User: How does a nanobody grip a site where aromatic strand residues lie beside an acidic helix? The target is a TonB C-terminal domain-containing protein from Bacteroidota.

Target: MNIKNFTKVFLIFSIMLVSFNSFSQKKQILTEEEQVQEEVGKEIETAFKSEAFLKKMSKKFPTIKGYVVTDISVVQNGKIATFFKVDSDIKDNDFFEFLSDYLLNYKFNFKLPKQQKYKIRQTIEI

Starting nanobody: DVQLVESGGGLVQPGGSLRLSCAASESTFMKGQLAWYRQGPGEQRELVAVITSDGITFYADSVKGRFTISRDNAKNMVYLLMSNLRPEDTAVYYCNRSAFGPWGQGTQVTVSS

Predicted structure:
């Protein structure tokens, strides 16, 4: 086996191992509502600016721009349990179906104490 | 073309009870959250109660302890049991998933002596 080829295989395998370990890393538990609200805002803003999200928007909803005020409930395992439109200048119901599905499948990088839930109001720029 | 149809409203005296029903036209609507809203005369539509697909409930502060939301996924039904009704509960009641898309006609609840 060529030394250069062995090194490439080892490096690729090492990268995969590091990624796997990241999935196993323990999440922080947030105990204060203000901390939860701040962290929710940061993660949602980051998610909506991500290459993955913007690619989906450019394919499915290329002309959609505006604001959405939403109420979400964040539960113990760092998931969004409920999504509600509170206000928006966007009128496309297919977009709101997409947004609802996106947020209800989103997983935060934190957890809450047992049985703790927070209702969080967010304004999202699209 | 999925619809949610409200029924069970009526005239009731203060302190009385009513049970509202919401029928979903397709079982796929029962895979997600479902909610009751109400709109009083000259008011904005407001969220009253929510039930998630796995049965977790949330209530507006104004109705906690008096209203109970439930669902029967086999029958494609969501219910709102309203107890100890007050005049300020007078409204048209709607069911919806997430406050977007088409709204039904609603069902009128009137609490009056």
């Amino acid at each position: 086996m060529n030394i250069k080829n062995f090194t490439k295989v080892f490096l690729i395998f090492s990268i995969m191992l590091v990624s796997f370990n990241s999935f196993s890393q323990k999440k922080q538990i947030l105990t204060e509502e203000e901390q939860v609200q701040e962290e929710v805002g940061k993660e949602i803003e980051t998610a909506f600016k991500s290459e993955a999200f913007l690619k989906k928007m450019s394919k499915k909803f290329p002309t959609i721009k505006g604001y959405v005020v939403t109420d979400i409930s964040v539960v113990q395992n760092g998931k969004i349990a409920t999504f509600f439109k509170v206000d928006s200048d966007i009128k496309d119901n297919d977009f709101f179906e997409f947004l609802s599905d996106y947020l209800l499948n989103y997983k935060f990088n934190f957890k809450l104490p047992k049985q703790q839930k927070y209702k969080i109001r967010q304004t999202i720029e699209i | 073309d999925v619809q949610l149809v409200e029924s069970g409203g009526g005239l009731v005296q203060p302190g009385g009870s009513l049970r509202l029903s919401c029928a979903a036209s397709e079982s796929t609507f029962m895979k997600g959250q479902l909610a009751w809203y109400r709109q009083g005369p000259g008011e904005q539509r407001e969220l009253v109660a929510v039930i998630t697909s796995d049965g977790i409930t949330f209530y507006a502060d104004s109705v906690k302890g008096r209203f109970t939301i439930s669902r029967d996924n086999a029958k494609n039904m969501v219910y709102l049991l309203m107890s100890n009704l007050r005049p300020e509960d007078t409204a048209v009641y709607y069911c919806n998933r997430s406050a977007f898309g088409p709204w039904g006609q609603g069902t009128q609840v009137t609490v009056s002596s």

Expert: It has to cover greasy surface while satisfying nearby charges and backbone groups. All structures and outcomes here are computed, with no experimental confirmation. Numbering is sequential along each chain, not by antibody convention.

User: The backbone of binder G101, in CDR3, hydrogen-bonds to target N93. Does G101P leave the target bound more firmly in the prediction?

Expert: Yes, more firmly, as modelled, so this mutant becomes the baseline. Proline rests against target N93, though binder F100 loses target F83. A stiffer loop may explain the gain.

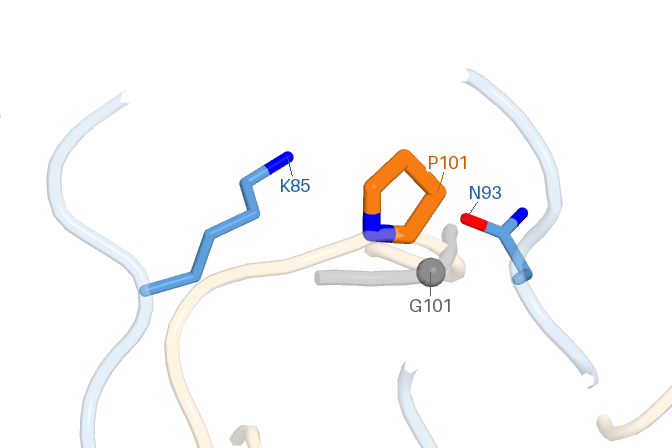
G101P beside target K85 and N93, with the old side chain gray, the new orange and target residues blue. Dashes in these pictures mark polar contacts in a single prediction; only those that persist from model to model count as bonds in the text.

User: Binder S98 hydrogen-bonds to the backbone of target F83 and K85, while binder F100 touches target K85, F96 and E97. Do S98I and F100M push predicted affinity up or down?

Expert: Down, so the baseline stays. Isoleucine loses the hydrogen bond to target F83, and methionine meets target K85, N93 and F96 but not E97. Added bulk or the missing ring could be responsible.

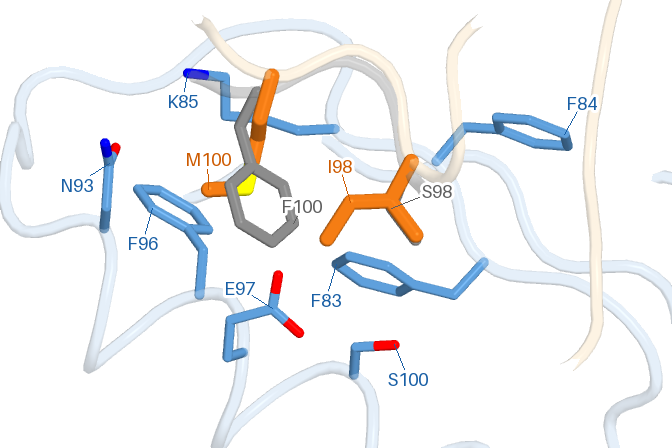
S98I and F100M near target F83, K85 and F96.

User: Binder Q33, in CDR1, touches target T82 and F84 and bonds to the F83 backbone. Binder R97 forms a salt bridge with target E97. Could Q33E with R97I tighten the modelled hold?

Expert: No, the predicted hold is far looser. No reliable arrangement emerges, so neither replacement can be singled out.

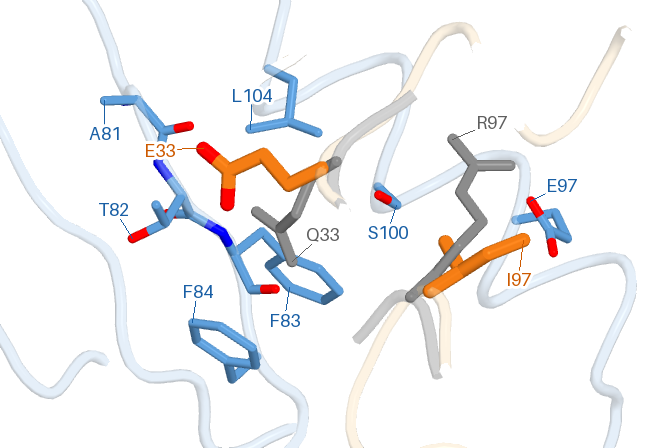
Q33E and R97I overlaid on the earlier pose, near target F83, F84 and E97.

User: R97Y removes that same bridge, and F100L removes the ring against target F96. Is firmer binding predicted?

Expert: No, much weaker binding is predicted, without a dependable placement. Tyrosine may fit poorly, or leucine may cover too little of the helix.

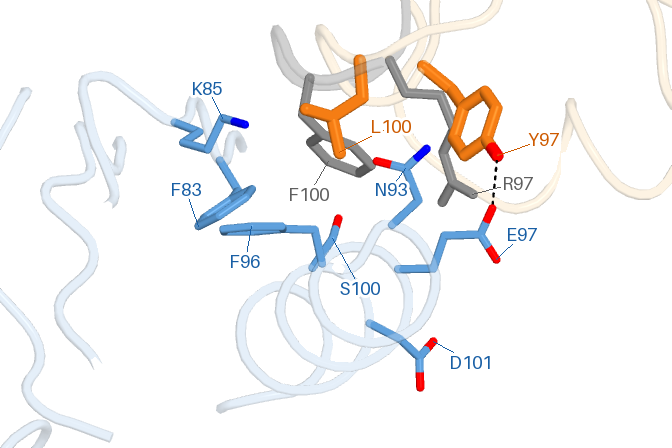
R97Y and F100L near target F96, E97 and S100.

User: Binder G32 has no steady partner, and binder A99 only grazes target F84 and K85. Which way do G32K and A99R move computed affinity?

Expert: Up, and both carry forward. Lysine bridges to target E97 and D101, and arginine lies against target F84, which binder Q33 stops touching. Matching the helix's negative charge plausibly helps, though neither replacement is tested alone.

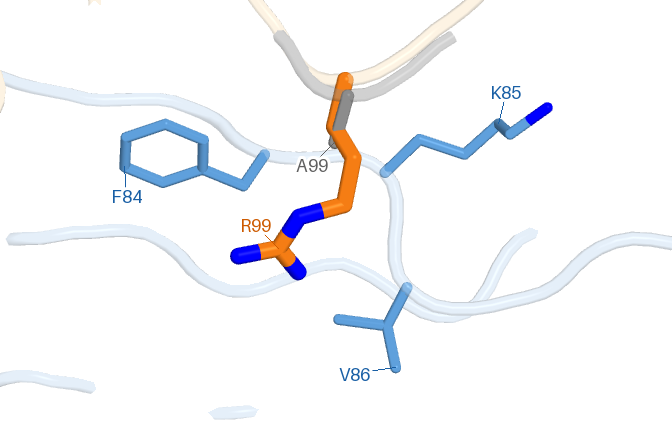
A99R beside target F84 and K85.

User: Binder F58, in CDR2, contacts target A81, T82 and K117, and binder R99 touches target F84. Could F58T with R99Y give a tighter predicted hold?

Expert: No, a far looser one is expected, and the docking becomes uncertain. Threonine may be too small to replace the ring, but tyrosine could also contribute.

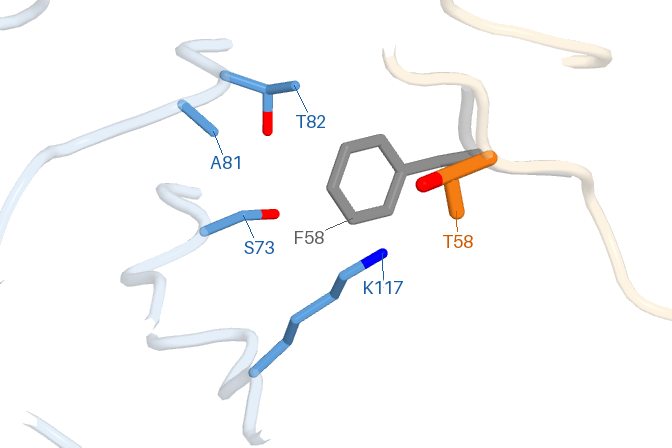
F58T overlaid on the earlier pose, near target A81, T82 and K117.

User: Binder V50, also in CDR2, sits against target T82 and F84. Is the V50I mutant predicted to bind more firmly than the baseline?

Expert: No, far less firmly, as computed. Isoleucine keeps both partners, but binder F58 loses target A81 and binder S98 loses a hydrogen bond to target S100. One extra carbon may be enough to shift a snug interface.

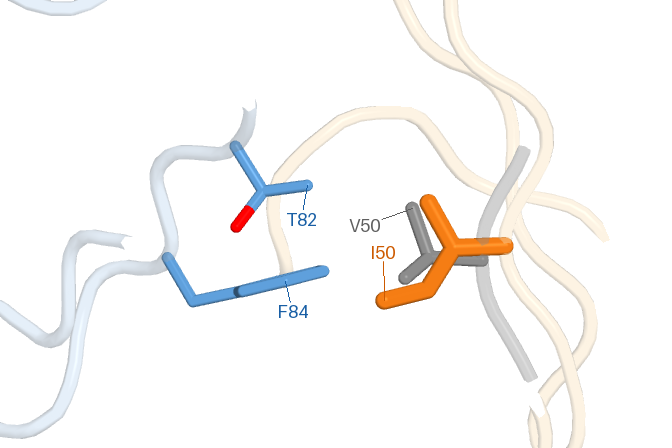
V50I beside target T82 and F84.

User: Binder F100 touches target K85, F96 and E97, and binder P101 touches target N93. Do F100L and P101T raise or lower predicted affinity?

Expert: They lower it sharply. Leucine reaches only target F96, while threonine's backbone bonds to target N93. Reduced coverage and a floppier loop are both plausible causes.

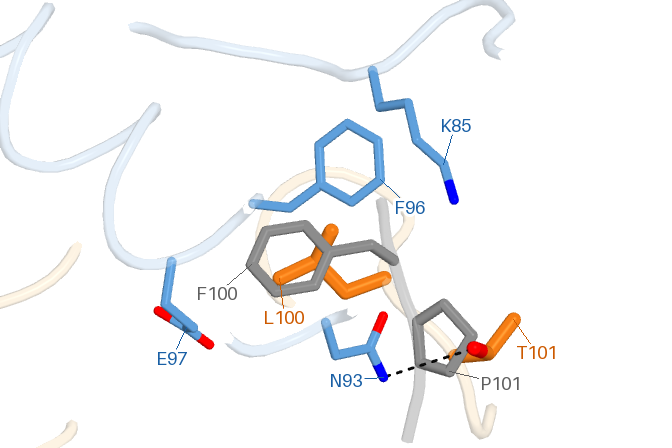
F100L and P101T near target N93 and F96.

User: Binder F29, in CDR1, has no consistent contact. Binder S98 hydrogen-bonds to target F83, K85 and S100. Could F29R with S98A tighten the computed hold?

Expert: Yes, a tighter hold is predicted, and both join the baseline. Arginine pairs with target E97. Alanine still touches target F83 and keeps the backbone bond to K85, losing the other hydrogen bonds. The new charge pair may outweigh those losses, or alanine may simply fit well.

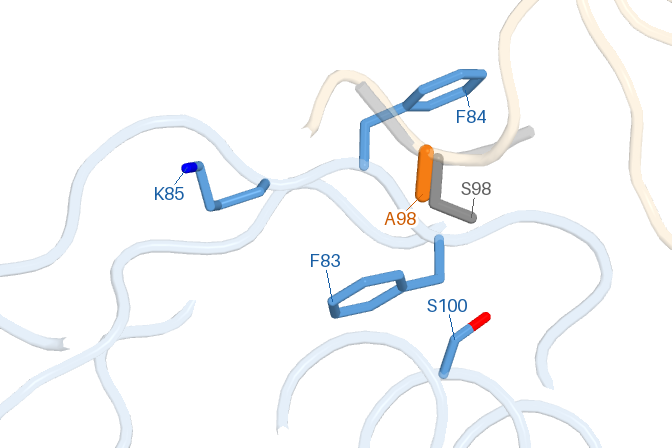
S98A near target F83, K85 and S100.

User: Binder K32 bridges to target E97 and D101, and binder P101 rests on target N93. Do K32V and P101Q make modelled binding firmer?

Expert: No, it is predicted to be much weaker. Valine finds no steady partner, glutamine keeps only a backbone bond to target N93, and binder R29 loses its bridge too. The lost charge pairing probably matters, though proline's removal may as well.

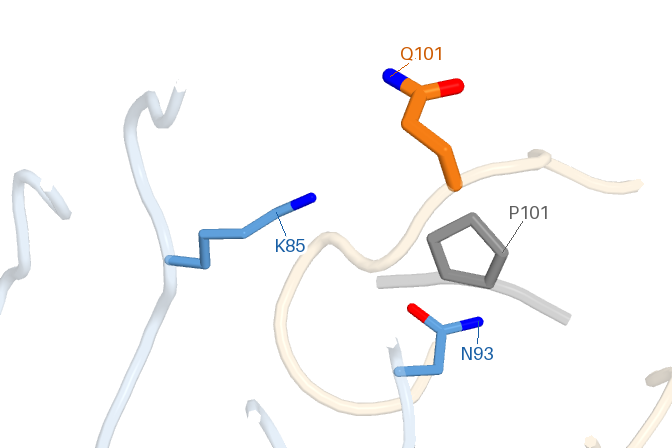
P101Q beside target K85 and N93.

User: Binder R29 pairs with target E97, and binder F100 now touches target K85, N93, F96 and E97. Do R29K and F100T send expected affinity up or down?

Expert: Far down. Lysine preserves the salt bridge, whereas threonine keeps only target K85 and F96. That points toward the missing ring without isolating it.

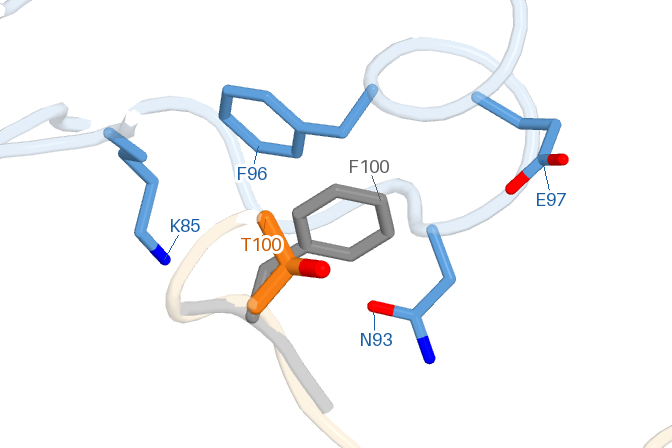
F100T near target K85, F96 and E97.

User: Could R29N and F100H, replacing that same bridge and ring, strengthen the predicted hold?

Expert: No, the modelled hold is far looser, with no trustworthy geometry. Asparagine lacks the charge, and histidine is smaller and more polar than phenylalanine, so either could hurt.

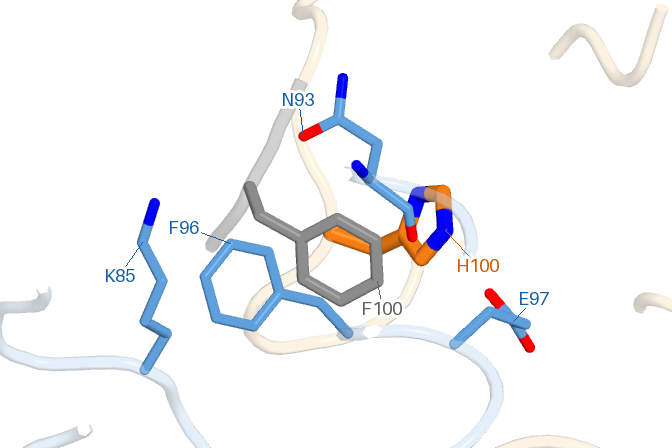
F100H overlaid on the earlier pose, near target K85, F96 and E97.

User: Binder A35 touches target F84, and binder P102 just brushes target N93. Is the target predicted to be held more firmly with A35W and P102L?

Expert: No, far less firmly, and the prediction settles on no clear complex. Tryptophan may crowd target F84, although the lost proline is another suspect.

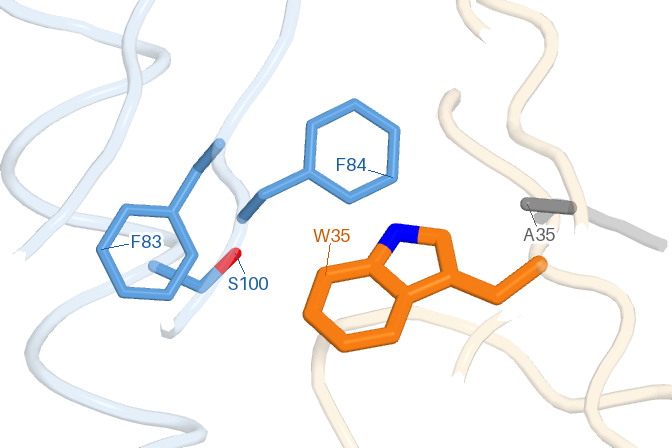
A35W near target F83 and F84.

User: Binder T52, in CDR2, lightly contacts target A81 and T82. Which way does predicted affinity go with T52R plus P102F, again beside target N93?

Expert: Steeply down. Both replacements add bulk that may not fit, but there are no reliable contacts to explain the result.

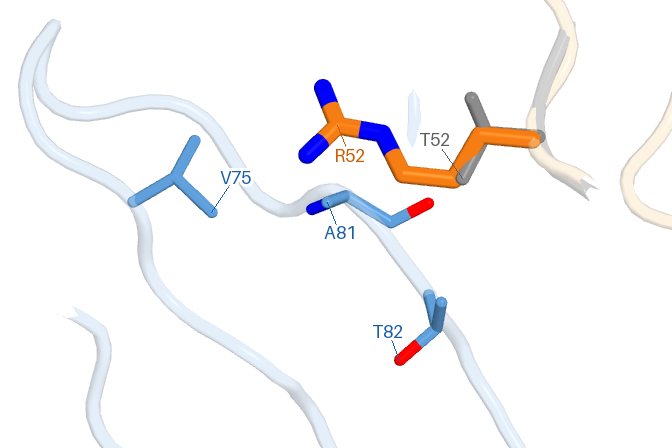
T52R overlaid on the earlier pose, near target A81 and T82.

User: Binder L34 has no steady target contact, and binder R97 bridges to target E97. Could L34M with R97H tighten the modelled hold?

Expert: Yes, it is predicted to tighten, and both are kept. Histidine gives up the bridge to nestle against target S100 and hydrogen-bond with it, while methionine gains no partner. With binder R29 and K32 already pairing with target E97, that bridge may be dispensable. An indirect effect of methionine remains possible.

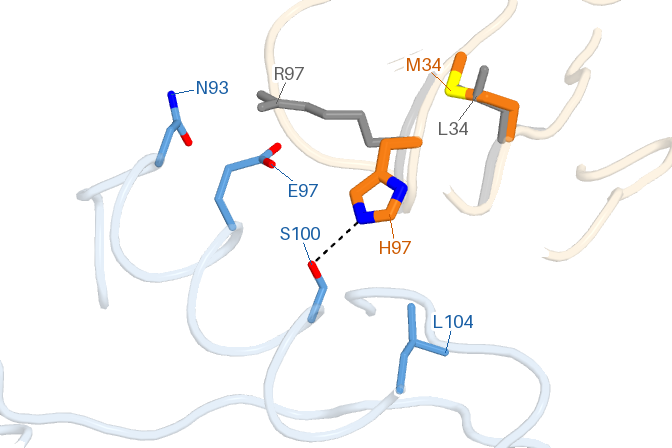
R97H and L34M with target E97, S100 and L104.

User: Binder Q33 contacts target T82, F84 and the F83 backbone, while binder R99 now only skims target F84 and K85. Do Q33E and R99K give firmer computed binding?

Expert: No, far weaker binding is expected, with the placement unresolved. Both mutants containing Q33E fare badly, perhaps because glutamate is costly to bury and its charged side chain cannot donate a hydrogen bond. Neither isolates it, however.

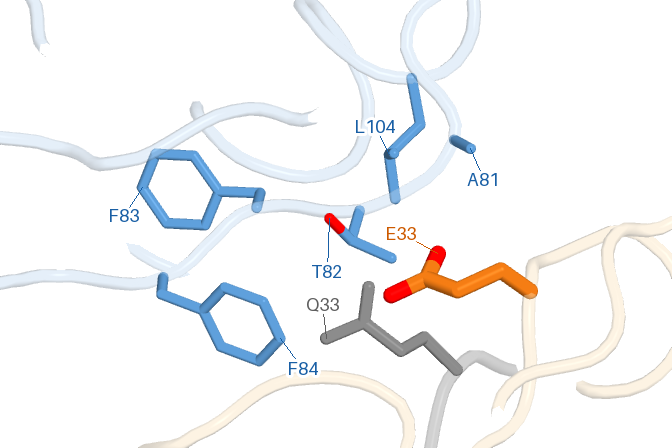
Q33E near target T82, F83 and F84.

User: Binder A35 meets target F84, and binder F100 meets target K85, F96 and E97. Do A35H and F100L push predicted affinity up or down?

Expert: Down by a wide margin, with no convincing docked structure. Crowding by histidine or poorer coverage by leucine would each fit the earlier mutants.

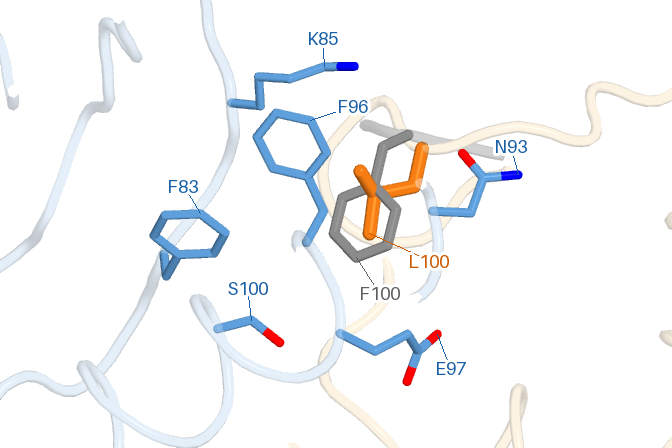
F100L near target K85, F96 and E97.

User: Which design comes out best overall?

Expert: The one carrying F29R, G32K, L34M, R97H, S98A, A99R and G101P. It is predicted to bind far better than the start, with a confidently modelled interface.

Final nanobody: DVQLVESGGGLVQPGGSLRLSCAASESTRMKKQMAWYRQGPGEQRELVAVITSDGITFYADSVKGRFTISRDNAKNMVYLLMSNLRPEDTAVYYCNHARFPPWGQGTQVTVSS

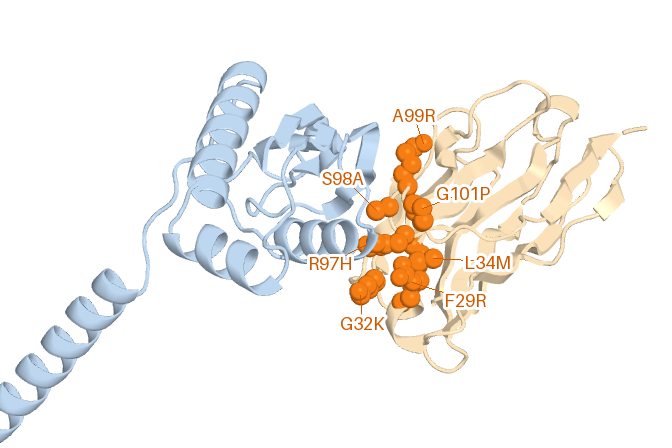
The final complex, with the target pale blue, the binder pale orange and changed side chains as orange spheres.

User: What does this target want from a binder?

Expert: The predictions favor positive side chains at binder 29 and 32, facing the acidic patch of target E97 and D101. They favor a close fit around target F84 from binder Q33, A35, Y37, L47 and V50, with binder Q33 and A98 hydrogen-bonding to the strand's backbone. Nearby, binder F58 covers target A81, T82 and K117, and binder D54 pairs with target K79.

Along the helix, they favor binder H97 at target S100, a phenylalanine at binder 100 against target F96, and a rigid proline at binder 101 beside target N93.

The clearest thing to avoid is enlarging binder V50, even to isoleucine. On the binder, bulk at 35, 52 or 102, glutamate at 33, and loss of the rings at 58 or 100 also look unfavorable, though that evidence comes only from paired replacements.